# Substitutions in a minibinder against a Mov34/MPN/PAD-1 family protein

The loops of this Mov34/MPN/PAD-1 family protein from Pseudomonadota pose a mixed chemical problem: aromatic rings lie beside positively charged and polar side chains. A binder has to cover the rings without stranding the groups that need water or a polar partner.

Target sequence: MTSRIFLLPDYRGRVLFDDRVLRHMYKYTQTRFWHCEAGGQLFSETPHESSVVVSVVSGPHLRDSRSRHNFVPDLTSATRDRQSQFSLGRHAVGLWHTHPEANPSPSNQDYETTWKYLEAFDGMMNGFLLVILGNYGNPFNMVVWMATTNKVDSWVKLTEA

Starting binder, 92 residues: MKLTREQLKEAADALQKAYEALKKTVEAKKAANAKDKKKSSRHQAFIDAISINLEDVALLQKMLADPKPDLDHIQYGVKFLLNNLIEFIETA

Here is the predicted structure of the unmutated complex.
């Protein structure tokens, strides 16, 4: 059992992260105190289905802005990834990035960045995912949020199945 | 608040002792649950994570032995490892 499953609100279904996607993101976990944040985009062929399968992950890219406490994706690279995946039948369903603390929560910048993608996403999943990986102070600490508006109170932390 | 080299050395030495004790505790839990593959695998994941953090404690001690240590960087590392220690105590 290497995949991870999170429950969508109101019994609308679930989000499944396959093993390859998880391994990619875990590779960039900030396991050492000098490691920089990394991040990218998450893609699915099934953004509207009751079982949303996240099958592709992108990033980080060389032109991204990365520091121990900050990650800002290079927009040209991100756009190229979205266009490439769209040509293959996949849609951006979320963003991922790492945090230097073990038990992460979204920063104000995380909310702002996710909101900008949510506006572009056009409501394909009634929301947009924000995945944050904590550091190696907890080997299982991946948190998944679903955003439906630009208001913090409409962001829901998903429960892992 | 900025700590002195001596205070940071004391902090790193204390972290080493705490991480070593925690590692032994989780190793004992793994051994006691050897028949339960799920629990044993969970304990091993924590042992591996604790071991990586313990390697960083040793690195901080090495950096503190440098004639001109970067004390701000070392202090950041101490805070990083202290916060992780708290998380390990709560979840391991």
């Amino acid at each position: 059992m290497t995949s991870r499953i999170f429950l969508l609100p109101d019994y609308r279904g679930r989000v499944l992260f396959d093993d390859r996607v998880l391994r990619h993101m875990y590779k960039y976990t900030q396991t050492r105190f000098w490691h920089c944040e990394a991040g990218g985009q998450l893609f699915s062929e099934t953004p509207h289905e009751s079982s949303v399968v996240v099958s592709v992950v992108s990033g980080p890219h060389l032109r991204d802005s990365r520091s121990r406490h900050n990650f800002v994706p290079d927009l040209t690279s991100a756009t190229r990834d979205r266009q490439s995946q769209f040509s293959l039948g996949r849609h951006a369903v979320g963003l991922w990035h790492t945090h230097p603390e073990a038990n992460p929560s979204p920063s104000n910048q995380d909310y702002e960045t996710t909101w900008k993608y949510l506006e572009a996403f056009d409501g394909m999943m009634n929301g947009f995912l924000l995945v944050i990986l904590g550091n190696y102070g907890n080997p299982f600490n991946m948190v998944v949020w679903m955003a439906t508006t630009n208001k913090v109170d409409s962001w829901v932390k998903l429960t892992e199945a | 608040m900025k700590l002195t080299r001596e205070q940071l050395k004391e902090a790193a030495d204390a972290l080493q002792k705490a991480y070593e004790a925690l590692k032994k505790t989780v190793e004992a839990k793994k051994a006691a649950n050897a028949k339960d593959k799920k629990k044993s695998s969970r304990h091993q994941a924590f042992i591996d994570a604790i071991s990586i953090n313990l390697e960083d404690v040793a690195l901080l001690q090495k950096m503190l032995a440098d004639p001109k240590p970067d004390l701000d960087h070392i202090q950041y590392g101490v805070k990083f490892l202290l916060n992780n220690l708290i998380e390990f105590i709560e979840t391991a």

The starting binder, our first baseline, meets these loops with helices 2 and 3. All structures and binding outcomes here come from computational prediction, not measurement.

## A to Y at position 45, G to F at 77, F to Q at 80, E to R at 87

Given these substitutions, the model expects greatly diminished binding. It cannot place the binder reliably, so the cause is uncertain. Losing the binder's F80 ring, which lies against target R32, F33 and N135, is one possibility; crowding at 45 or 77 is another.

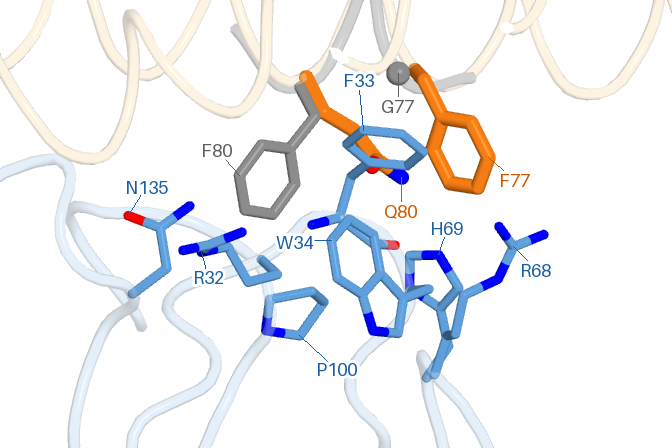
F to Q at 80 and G to F at 77, laid onto the earlier pose near target R32, F33 and N135, with old side chains gray, new ones orange and target residues blue. In every panel, a dashed line is a polar contact in that particular model; the text goes by what most predictions agree on, which may be fewer bonds.

## H to F at position 73, E to Y at 87

This pair scores far better for predicted binding and becomes the baseline. Binder H73 touches target F33 and hydrogen-bonds to R68; F73 gives up that bond but packs against F33, W34 and R68. Where binder E87 meets target A102 and G137, Y87 contacts A102, N103 and Y136 and hydrogen-bonds to N141.

Binder F80 also gains target T31 and P100, while R42 and A45 leave target F140. Broader aromatic packing probably explains the gain, though neither substitution is tested alone.

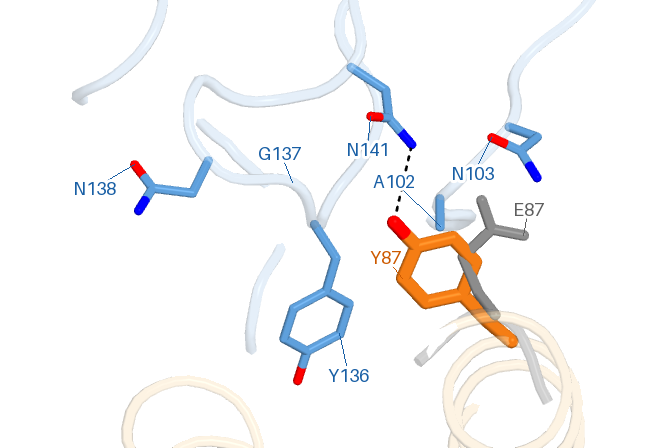
E to Y at 87, with target A102, N103, Y136 and N141.

## L to V at position 60, F to L at 80

Built into the baseline, these substitutions greatly loosen predicted binding, and no dependable pose emerges. Both shrink hydrophobic side chains that touch target F33, suggesting that size or shape matters here as well as hydrophobicity.

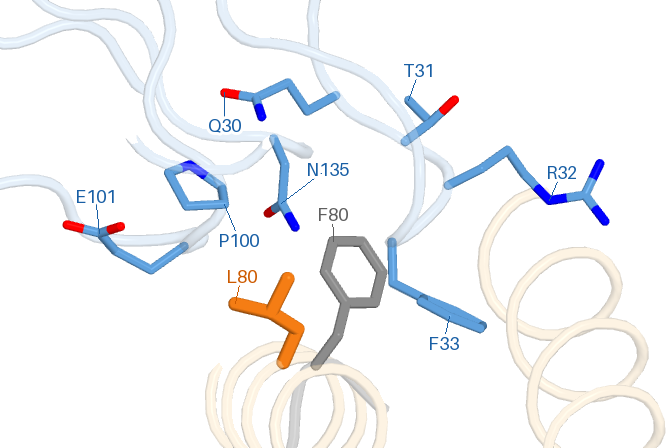
F to L at 80, with target T31, R32, F33 and P100.

## N to D at position 53, F to H at 73, Y to Q at 76, Y to K at 87

Together these push predicted binding sharply downward, leaving the binder's placement uncertain. The baseline rings at 73 and 76 cover target F33 and R68, and the ring at 87 meets Y136. More polar replacements may suit those surfaces poorly.

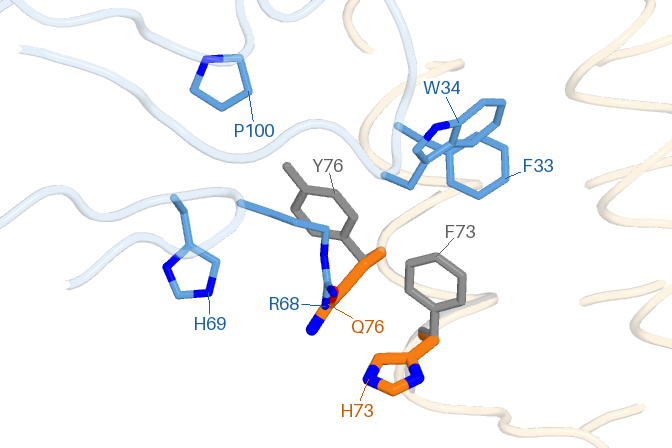
F to H at 73 and Y to Q at 76, laid onto the earlier pose near target F33, W34 and R68.

## A to K at position 58, L to A at 64, P to A at 69, L to V at 81

This set improves predicted affinity and joins F73 and Y87 in the baseline. None of these binder positions touches the target consistently, before or after, so the contacts do not explain the gain.

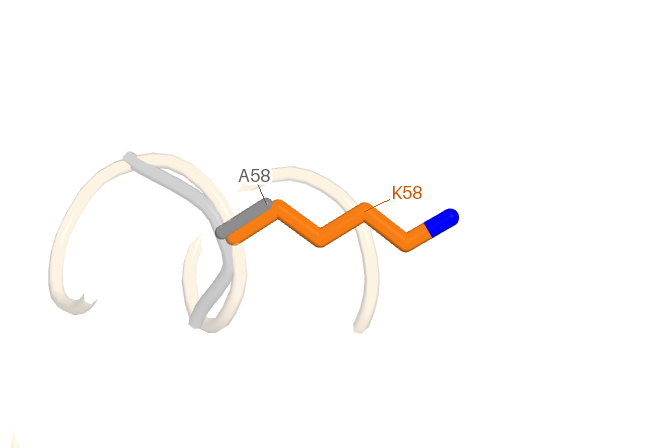
A to K at 58, with no target residue near enough to draw.

## D to L at position 56, Y to W at 76, F to Q at 80, N to H at 84

With these substitutions, the model expects much weaker binding. The binder adopts another pose, with L56 on target F86, W76 near H48 and H91, and Q80 and H84 on F121. Losing the salt bridge from binder D56 to target R32, along with the F80 ring, may unseat it.

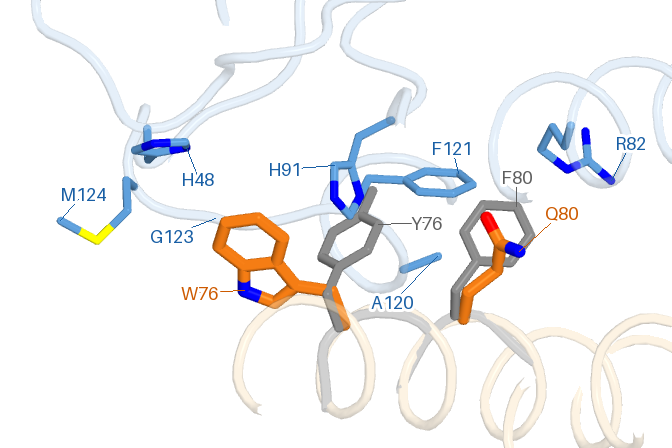
Y to W at 76 and F to Q at 80, with the old binder laid onto the new pose near target H48, H91 and F121.

## N to H at position 53, L to F at 59, L to H at 60, Y to R at 76

Against the baseline, this design is predicted to bind far worse, and its pose is unresolved. Binder L59, L60 and Y76 all touch target F33, so much of that ring's cover changes at once. Binder R76 could also repel target R68.

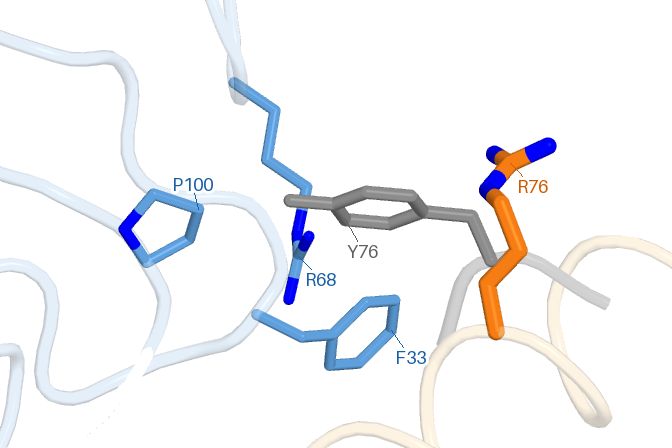
Y to R at 76, with target F33, R68 and P100.

## N to H at position 53, F to L at 88

These two substitutions loosen predicted binding. Binder H53 keeps the hydrogen bond to target Y136 and adds packing, and L88 still touches that ring. The cost may lie elsewhere: binder D56 loses target W34, and N84 loses its hydrogen bond to target N135.

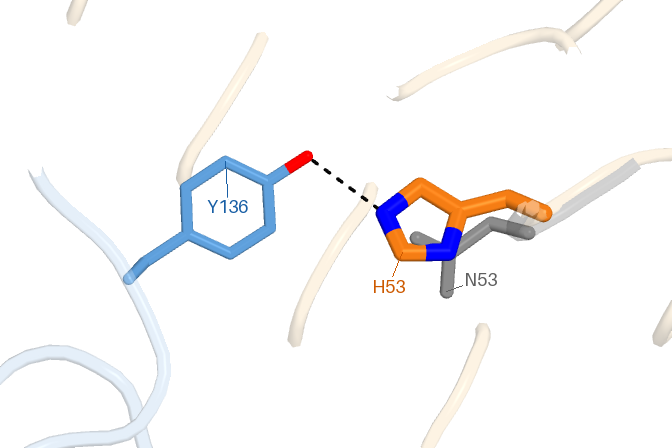
N to H at 53, with target Y136.

## Y to F at position 76, N to H at 84

This pair sends predicted binding steeply downward. Binder F76 retains target F33 and R68 and adds P100. H84 still hydrogen-bonds to target N135 but no longer packs against Y136. Binder N53 also loses its bond to Y136, and D56 its contact with W34. These modest shifts do not readily explain so large a drop.

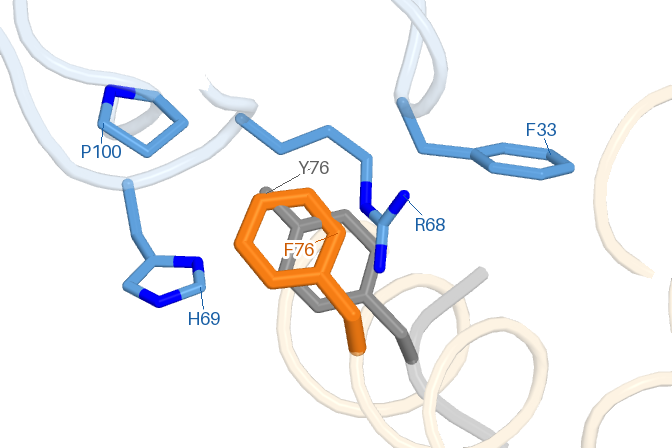
Y to F at 76, with target F33, R68 and P100.

## L to F at position 59, M to L at 63, N to L at 84, F to Y at 88

Predicted affinity stays about the same, and the baseline is retained. Binder F59 adds target W34 to its F33 contact, L63 makes no consistent contact, and Y88 stays on Y136. L84 only grazes the target, giving up the hydrogen bond to N135, and N53 loses its bond to Y136. Either these bonds are dispensable or new contacts offset them.

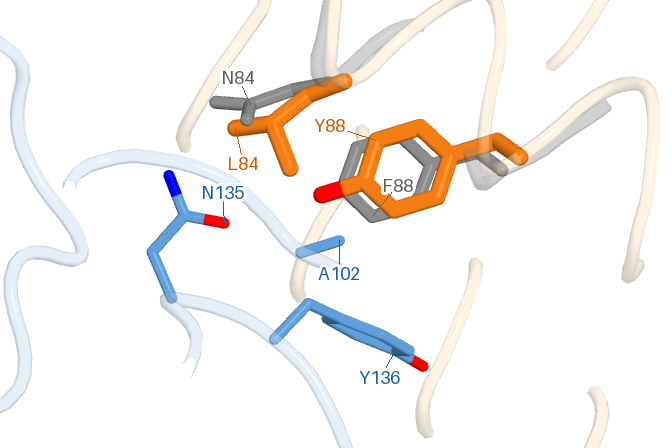
N to L at 84 and F to Y at 88, with target A102, N135 and Y136.

## F to Y at position 73, Y to E at 87

Given this pair, the model expects diminished binding. Binder Y73 keeps target F33 and R68 but loses W34, perhaps because its hydroxyl fits poorly there. E87 still reaches target A102 and Y136, without a ring to lay against them. Renewed contact between helix 2 and target F140 evidently does not compensate.

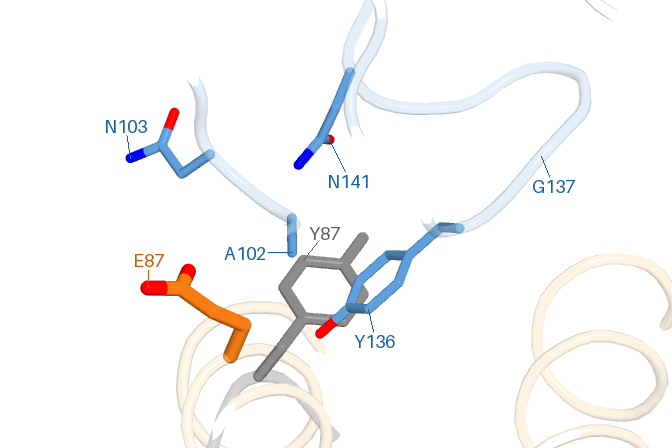
Y to E at 87, with target A102 and Y136.

## A to W at position 49, D to Y at 56, F to Q at 73, Y to T at 87

This design is computed to bind far worse, with no trustworthy pose. It removes the acid paired with target R32 and the binder's rings at 73 and 87, and adds bulk where A49 meets target Y136. Any of these could contribute.

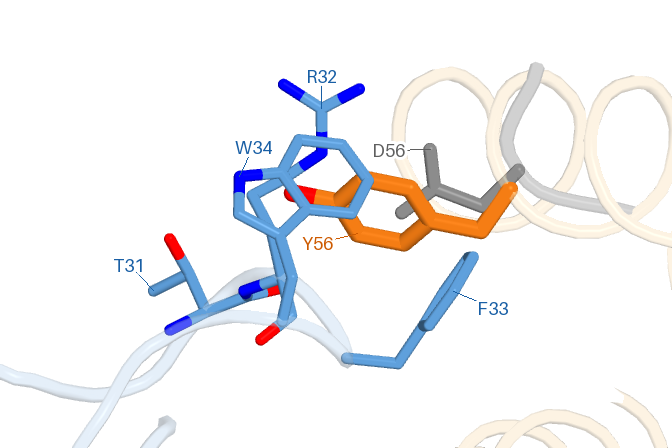
D to Y at 56, laid onto the earlier pose near target R32, F33 and W34.

## N to H at position 53, L to I at 59, F to L at 73, F to K at 80

In the baseline, these substitutions greatly weaken modelled binding. Binder F80 spans target T31, R32, F33 and P100, whereas K80 keeps only F33 and brings positive charge near R32. L73 loses target W34, although I59 gains it, and H53 disengages from Y136. The two lost rings are plausible causes.

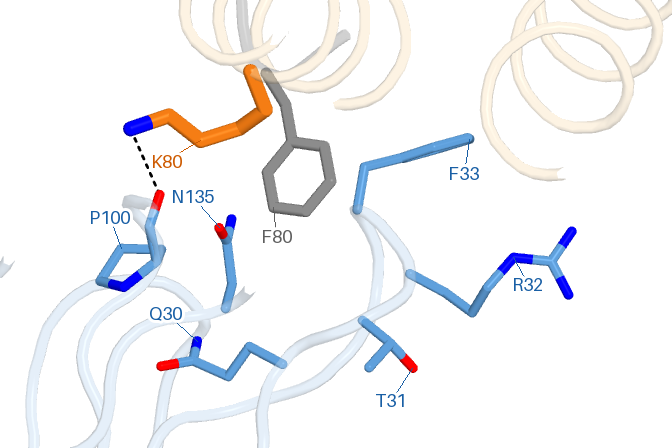
F to K at 80, with target T31, R32, F33 and P100.

## N to Q at position 53, F to K at 73

Together these drive predicted binding far downward. Binder Q53 preserves the hydrogen bond to target Y136 and adds packing. K73 only brushes target F33 and loses W34 and R68, making it the likelier cause: a flexible cation is a poor replacement for a ring beside an arginine.

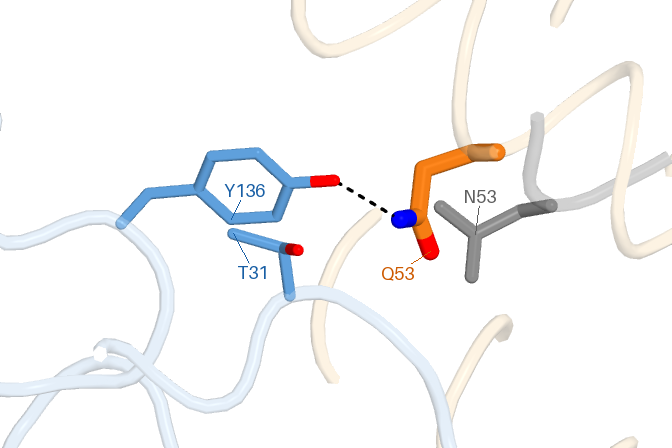
N to Q at 53, with target T31 and Y136.

## F to I at position 73, Y to R at 76

This pair greatly weakens predicted affinity. Binder I73 makes only glancing contact with target F33 and R68, and R76 replaces ring packing with a like charge near R68. Poorer coverage and repulsion probably both contribute.

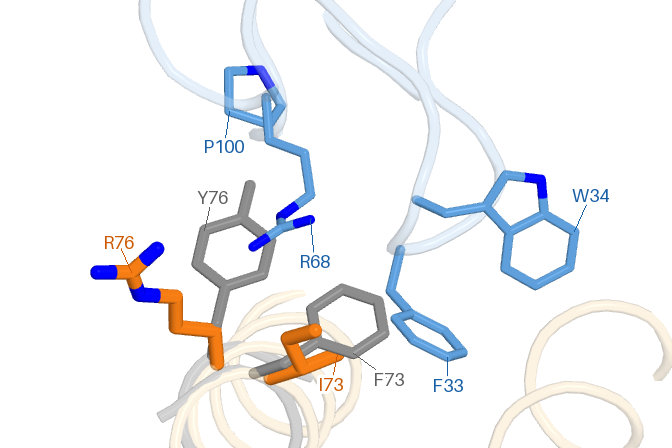
Y to R at 76 and F to I at 73, with target F33, W34 and R68.

## The resulting binder

The best design combines H to F at position 73 and E to Y at 87 with A to K at 58, L to A at 64, P to A at 69 and L to V at 81. It is predicted to bind far better than the start, with a confidently modelled interface.

Final binder: MKLTREQLKEAADALQKAYEALKKTVEAKKAANAKDKKKSSRHQAFIDAISINLEDVKLLQKMAADPKADLDFIQYGVKFVLNNLIYFIETA

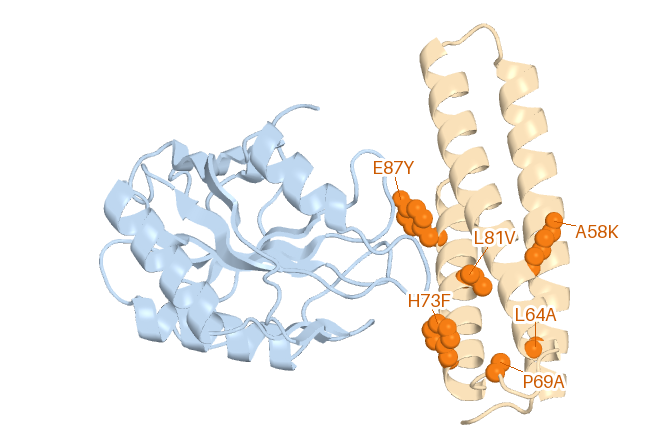
The whole final complex, with the target pale blue, the binder pale orange and side chains that differ from the start as orange spheres.

## What this target wants

The predictions favor hydrophobic cover around target F33: binder F73, which also reaches W34 and R68, with Y76, F80, L59 and L60. They favor keeping the acid D56 opposite target R32, alongside I52. Around target Y136, they favor rings at binder 87 and 88, supported by A49 and N53. Binder N84 bonds to target N135, though one design does about as well without that bond.

The predictions argue against smaller or polar replacements for the rings at 73, 76 and 80, and against positive charge near target R32 or R68. Even exchanges between F and Y at 73 or 76 occur only in designs with weaker predicted binding. Because every design changes several residues, these preferences for individual positions remain inferences.